Researcher: The starting design is a nanobody against an AfsR/SARP family transcriptional regulator from Actinomadura.

Target sequence: MNFGILGPLTVWREGERLDLGTPKARVLLAVLLCHAGTPVPEDQLIGALWGDAPPKSAGKNVQTYVHRLRRRLGDPARVVRQGPGYLVSLVRDELDAARFEDLAAQGAPRRRPVSRRRRPAICAKR

Starting nanobody: EVQLVESGGGLVQPGGSLRLSCAASGFTFGNYFMSWVRQAPGKGLEWVSYIGWDGDYTNYADSVKGRFTISRDNSKNTLYLQMNSLRAEDTASYYCARNYGGGKRPDVWGQGTLVTVSS

This is the structural model for those sequences.
């Protein structure tokens, strides 16, 4: 499976682009991918989804979006509950941002020191 | 044939130090999060630590924070666990495991190495 976050969020399985459904479900997955498979606390997910105005049911709504993502990805093991949050299970080369970092880090005649990491635009969204 | 082979276990006195190693083969080591998991005699599995693809992300169980250090050398396909200030409750078989991200759901395990902390 291939995840793209360097441009608009994309997910590919066996050469087909997956339909991830609603904008909220897409935001949830994008936040998880920006953390490179490390856990994201539920409070941080709520902030990304609704900013300063979460509904009373925000926690239940996150569970609903997680359920929908699991169905759309076709593998419930991809979105994992861990501690107070969630993570996406992935291998480094499944993520386009990680592949780009690998290419930038390889020795080349014009190699520049990596003084700061390039952040994908989707990861800056609030 | 994916393989993980642990080494460096043994008998050590309380307060002592030990360094475990895990040699990986049969896969692209730098593509995976790696973890250490332990099992005390007669007990269940306890997650100890994980480390991200290039060492940027680390996490520890509260029981080992400040005493244990996970590290990796991708050029040698090797995972490490430096264990300092060892206690009797650290006595366990220690397993190297390959993970998908920071999850506690490894897909490949080593055979384990026994660490005994005793006077």
């Amino acid at each position: 499976m291939n995840f793209g976050i360097l441009g608009p969020l994309t997910v590919w399985r066996e050469g087909e682009r997956l339909d991830l459904g609603t904008p909220k479900a897409r935001v949830l997955l994008a936040v998880l991918l920006c953390h490179a498979g490390t856990p994201v606390p539920e409070d941080q997910l709520i902030g990304a989804l609704w900013g300063d105005a979460p509904p009373k049911s925000a926690g239940k709504n996150v569970q609903t979006y997680v359920h929908r993502l699991r169905r759309r990805l076709g593998d419930p093991a991809r979105v994992v509950r861990q501690g107070p949050g969630y993570l996406v299970s992935l291998v480094r080369d499944e993520l386009d941002a990680a592949r780009f970092e690998d290419l930038a880090a390889q020795g080349a005649p014009r190699r520049r020191p990596v003084s700061r990491r390039r952040r994908p635009a989707i990861c800056a969204k609030r | 044939e994916v393989q993980l082979v642990e080494s460096g276990g043994g008998l050590v006195q309380p307060g002592g130090s030990l360094r475990l190693s895990c040699a990986a083969s049969g896969f692209t080591f730098g593509n995976y999060f790696m973890s250490w998991v332990r099992q005390a005699p007669g007990k269940g599995l306890e997650w100890v630590s994980y480390i991200g693809w290039d060492g940027d992300y680390t996490n520890y169980a509260d029981s080992v924070k400040g005493r244990f250090t996970i590290s990796r050398d991708n050029s040698k396909n090797t995972l490490y666990l430096q264990m300092n200030s060892l206690r009797a409750e650290d006595t366990a078989s220690y397993y190297c495991a390959r993970n998908y991200g920071g999850g506690k759901r490894p897909d490949v395990w080593g055979q384990g190495t026994l660490v005994t902390v005793s006077s």

How does it sit on the target?

Modeller: All structures and outcomes here are computed predictions, untested by experiment. Numbering is sequential along each chain, rather than by an antibody scheme.

In CDR1, Asn31 hydrogen-bonds to target Arg92 and Asp93, Tyr32 lies against target Val91, and Phe33 against target Thr38. In CDR2, Trp53 rests on target Ala36, Leu90 and Arg92, while Asp54 and Asp56 form salt bridges with target Arg92 and Arg117, respectively. CDR3 lays Tyr100 on target Ser89 and Val91 and makes backbone hydrogen bonds with target Gly37, Gln82 and Leu90. Each step modifies the template, meaning the best design so far.

Researcher: For binding, is N99D with G103S an improvement or a regression over the start?

Modeller: A predicted improvement, so this becomes the template. In CDR3, position 99 has no stable target contact before or after, while position 103 goes from grazing target Gln82 and Leu87 to grazing Ala77, Val80 and Ser89. The nanobody shifts: its Phe33 moves from target Thr38 onto Gly37 and Leu87, and its Tyr50 gains a hydrogen bond to target Gln82. Binder Tyr57 leaves Thr38, and binder Gly102 loses its bond to Gly37. The new seating may explain the gain, but neither substitution can be credited alone.

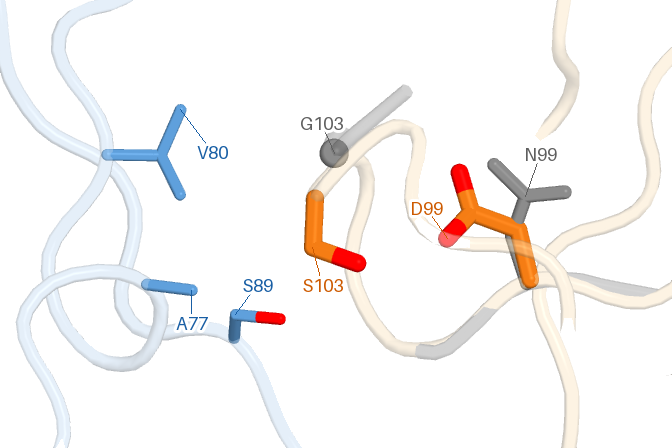
G103S and N99D near target Ala77, Val80 and Ser89, with the old binder laid onto the new pose, old side chains gray, new ones orange and target residues blue. Each close-up shows one of several predicted models, with close polar atoms joined by dashes; a bond that most other predictions lack is treated as absent in the text.

Researcher: Following N31G, how does the binder compare with the template?

Modeller: It is predicted to bind worse. Glycine keeps this CDR1 position's backbone bond to target Arg92, but loses the packing against Arg92 and Asp93 and the hydrogen bond to Asp93. Asparagine's amide seems to suit this charged patch, and it stays.

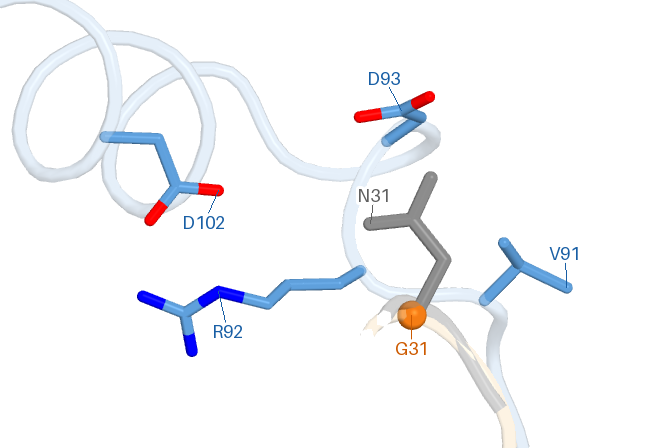
N31G beside target Val91, Arg92, Asp93 and Asp102.

Researcher: Is W53S with Y57S enhancing, neutral or detrimental for affinity?

Modeller: Strongly detrimental, as modelled. In the template's CDR2, Trp53 covers target Ala36, Gly37, Leu90 and Arg92, and Tyr57 meets target Pro39. With two serines, no reliable pose emerges. Lost aromatic surface is the likely cause, though this step cannot divide the blame.

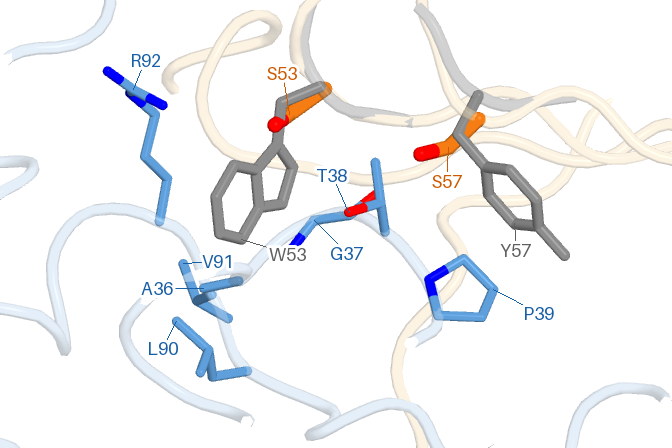
W53S and Y57S laid onto the earlier pose, near target Ala36, Gly37, Pro39, Leu90 and Arg92.

Researcher: Is Y100S an improvement or a regression?

Modeller: Neither; predicted binding is on par, and the template keeps Tyr100. Serine still touches target Ser89, but this CDR3 position loses its hydrogen bonds with Ser89 and target Asp75. The pose shifts, taking binder Phe33 from target Gly37 and Leu87 back to Thr38 and pairing binder Asp54 with target Arg92. Gains may offset losses.

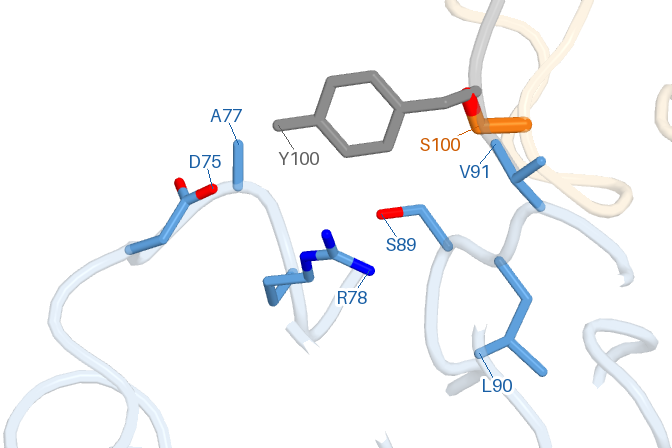
Y100S among target Asp75, Arg78, Ser89 and Val91.

Researcher: How does binding compare after G102S and R105W together?

Modeller: It is predicted to be far worse. In the template's CDR3, Gly102 skims target Val80, Gln82, Leu87 and Ser89, while Arg105 forms a salt bridge with target Asp75 and leans on Ala77. The variant cannot be placed with confidence. Losing the charge pair, crowding the loop, or both could be responsible.

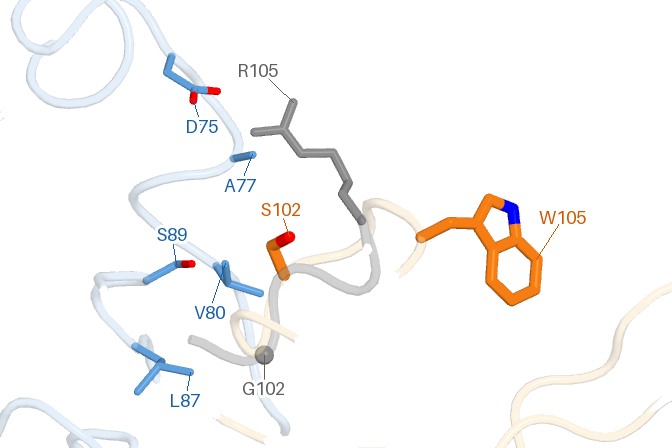
G102S and R105W with target Asp75, Ala77, Val80, Leu87 and Ser89.

Researcher: How would you classify the effect of F33L on affinity?

Modeller: Strongly detrimental in the prediction. The CDR1 phenylalanine lies against target Gly37 and Leu87, whereas leucine leaves the pose uncertain. Glycine exposes its backbone, which a flat ring probably covers better than a branched side chain does.

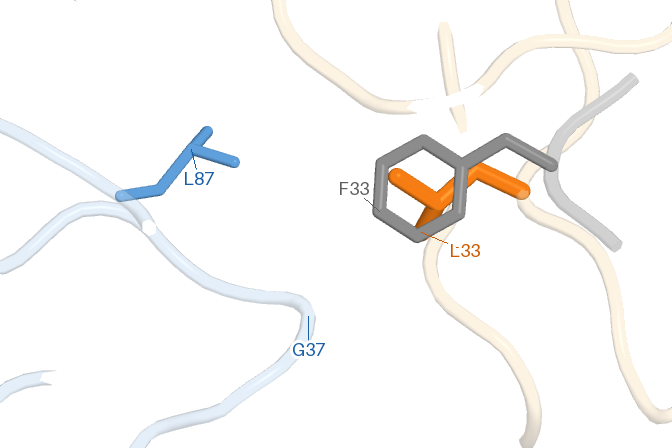
F33L beside target Gly37 and Leu87.

Researcher: Does Y100G improve on the template or regress?

Modeller: It is a predicted regression. Glycine loses the hydrogen bond to target Asp75 and the packing on target Ser89, despite keeping a backbone bond there and adding one with target Leu90. The pose shifts much as with Y100S. Since serine is tolerated, the cost may come from a looser CDR3 or from having no side chain against Ser89.

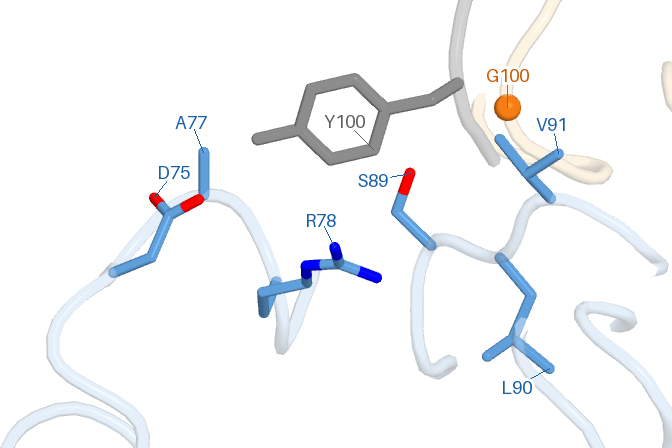
Y100G among target Asp75, Ser89, Leu90 and Val91.

Researcher: Following S103P, does the nanobody bind better, worse or comparably?

Modeller: Worse, by prediction. Binder Ser103 only brushes target Ala77, Val80 and Ser89, yet proline yields no dependable pose. Its ring restricts the backbone and removes an amide hydrogen, which may disturb the shape of CDR3.

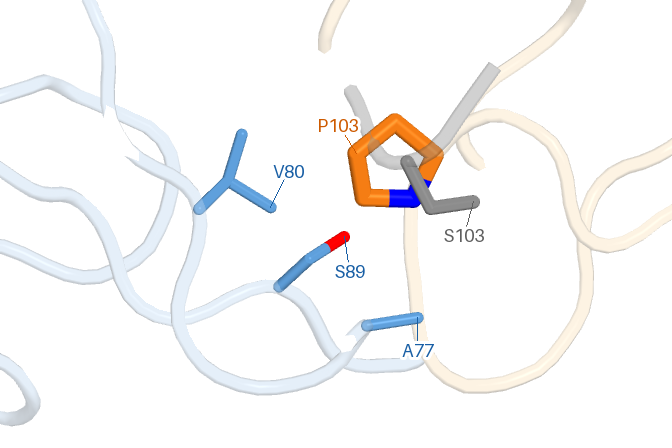
S103P near target Ala77, Val80 and Ser89.

Researcher: Is W53L enhancing, neutral or detrimental?

Modeller: Strongly detrimental to computed affinity. Tryptophan spans target Ala36, Gly37, Leu90 and Arg92, and with leucine the binder has no convincing placement. This isolates position 53 and suggests that hydrophobicity is insufficient without the breadth of the indole ring.

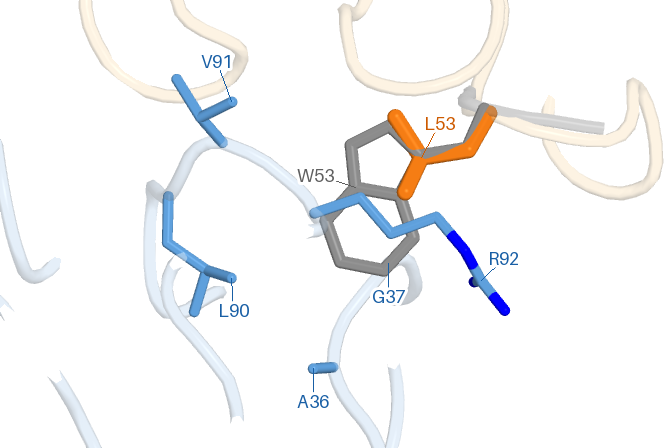
W53L laid onto the earlier pose, near target Ala36, Gly37, Leu90 and Arg92.

Researcher: Is G52N an improvement or a regression?

Modeller: An improvement in predicted binding, and it joins N99D and G103S in the template. Gly52 in CDR2 has no lasting target contact, whereas asparagine hydrogen-bonds to the backbone of target Gly37. Binder Tyr57 also regains target Thr38. The amide plausibly secures the same target loop that binder Phe33 and Trp53 rest on.

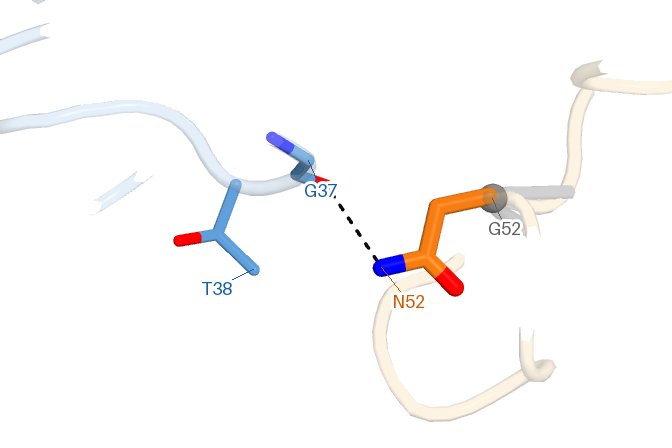
G52N beside target Gly37 and Thr38.

Researcher: After P106F, how does the binder compare with that template?

Modeller: It is predicted to bind far better, and Phe106 is carried forward. Neither residue at this CDR3 position touches the target consistently, and a backbone hydrogen bond with target Ser89 merely passes from binder Tyr100 to Gly101. The contacts do not explain so large a gain; better internal support for the loop is one possibility.

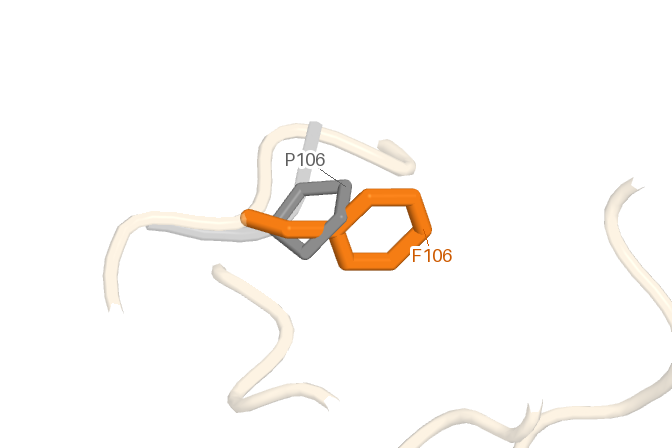
P106F, with no target residue close enough to be drawn.

Researcher: How would you classify Y32L?

Modeller: Detrimental to expected affinity. Both side chains at this CDR1 position meet target Val91, while the bond with target Ser89 reverts from binder Gly101 to Tyr100. The ring may support the loops better, but the contacts give no clear reason.

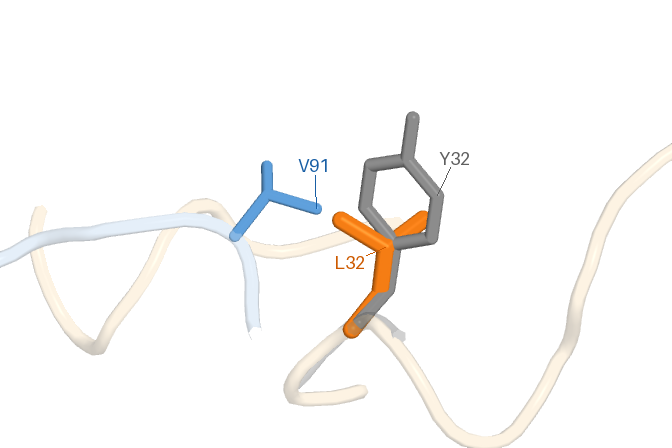
Y32L beside target Val91.

Researcher: Is S103F a gain or a regression in binding?

Modeller: A large predicted regression. Phenylalanine presses on target Val80, which serine only grazes. However, binder Tyr100 loses a hydrogen bond it makes to target Glu94 in the current template, and the Ser89 bond again reverts to Tyr100. The added bulk probably displaces CDR3, outweighing the new packing.

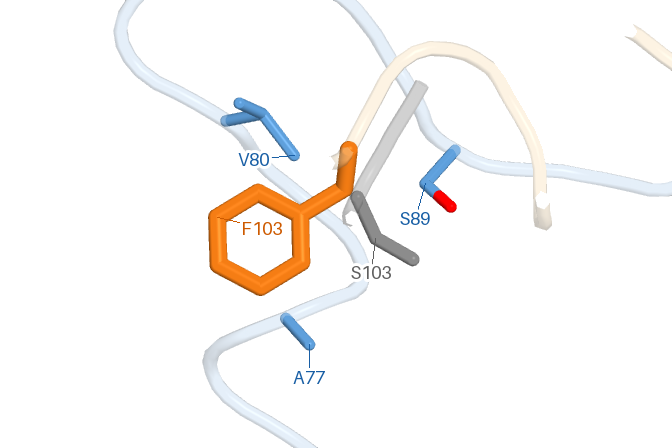
S103F near target Ala77, Val80 and Ser89.

Researcher: Following F33I, how does the nanobody compare with the template?

Modeller: It is predicted to bind far worse. Phenylalanine at this CDR1 position still covers target Gly37 and Leu87 in the template, but isoleucine gives no trustworthy pose. Leucine behaves likewise, which strengthens the inference that this patch suits a flat aromatic ring better than a branched aliphatic chain.

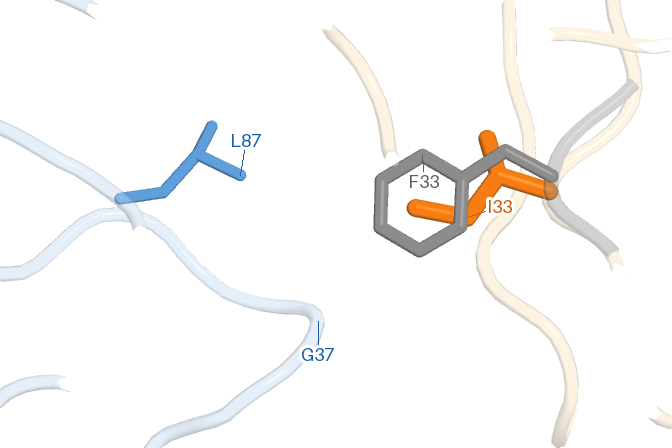
F33I beside target Gly37 and Leu87.

Researcher: Is Y50R with G101A enhancing, neutral or detrimental?

Modeller: Strongly detrimental to modelled affinity, so the template stands. Tyr50 in CDR2 both packs against and hydrogen-bonds to target Gln82, which arginine hardly contacts. In CDR3, alanine replaces Gly101's backbone bond to target Ser89 with packing. Binder Tyr57 leaves target Thr38, and it and binder Tyr100 pick up bonds to Gln82 and Ser89, respectively, apparently without compensating. Either substitution could cause the loss.

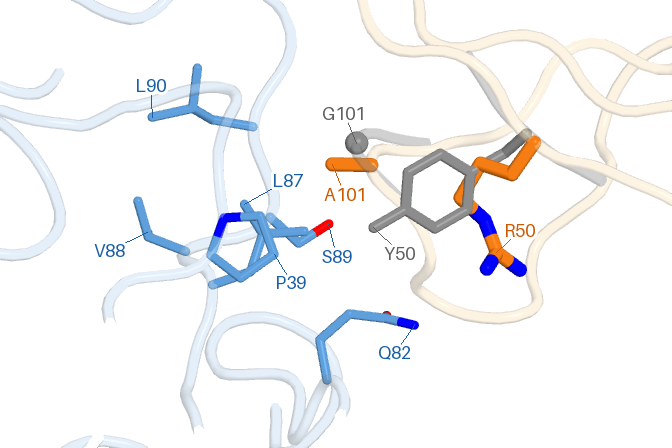
G101A and Y50R near target Pro39, Gln82, Leu87 and Ser89.

Researcher: Which design is best overall?

Modeller: The one carrying G52N, N99D, G103S and P106F. It is predicted to bind far better than the start, and its interface is modelled with confidence.

Final nanobody: EVQLVESGGGLVQPGGSLRLSCAASGFTFGNYFMSWVRQAPGKGLEWVSYINWDGDYTNYADSVKGRFTISRDNSKNTLYLQMNSLRAEDTASYYCARDYGGSKRFDVWGQGTLVTVSS

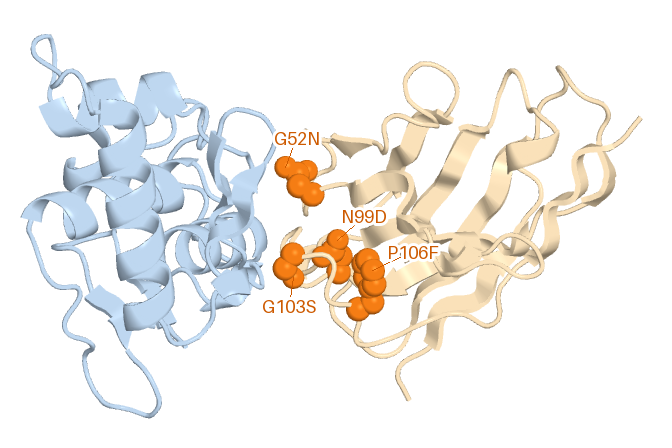
The whole final complex, with the target pale blue, the binder pale orange and the side chains that differ from the start as orange spheres.

Researcher: What does this target want from a binder?

Modeller: The predictions favor aromatic rings around target Gly37: binder Phe33, which also reaches target Leu87, and binder Trp53, which extends to target Ala36, Leu90 and Arg92. They also favor asparagine at binder position 52, bonding to the Gly37 backbone, asparagine at 31, against target Arg92 and Asp93, and tyrosine at 32, on target Val91.

Binder Tyr50 meets target Gln82, binder Tyr57 covers target Thr38 and Pro39, and binder Asp54 and Arg105 pair with target Arg92 and Asp75, respectively, though no step isolates their contributions. Binder Tyr100 ends up bonded to target Arg78 and Glu94, yet serine is tolerated there in an earlier template. Phenylalanine is strongly favored over proline at binder position 106 despite having no stable target contact.

On the binder, the predictions argue against branched aliphatic side chains at 32, 33 or 53, glycine at 31 or 100, and proline or a bulky ring in place of the small Ser103. Keeping Gly101 and Gly102 looks prudent too, although each is changed only alongside another substitution.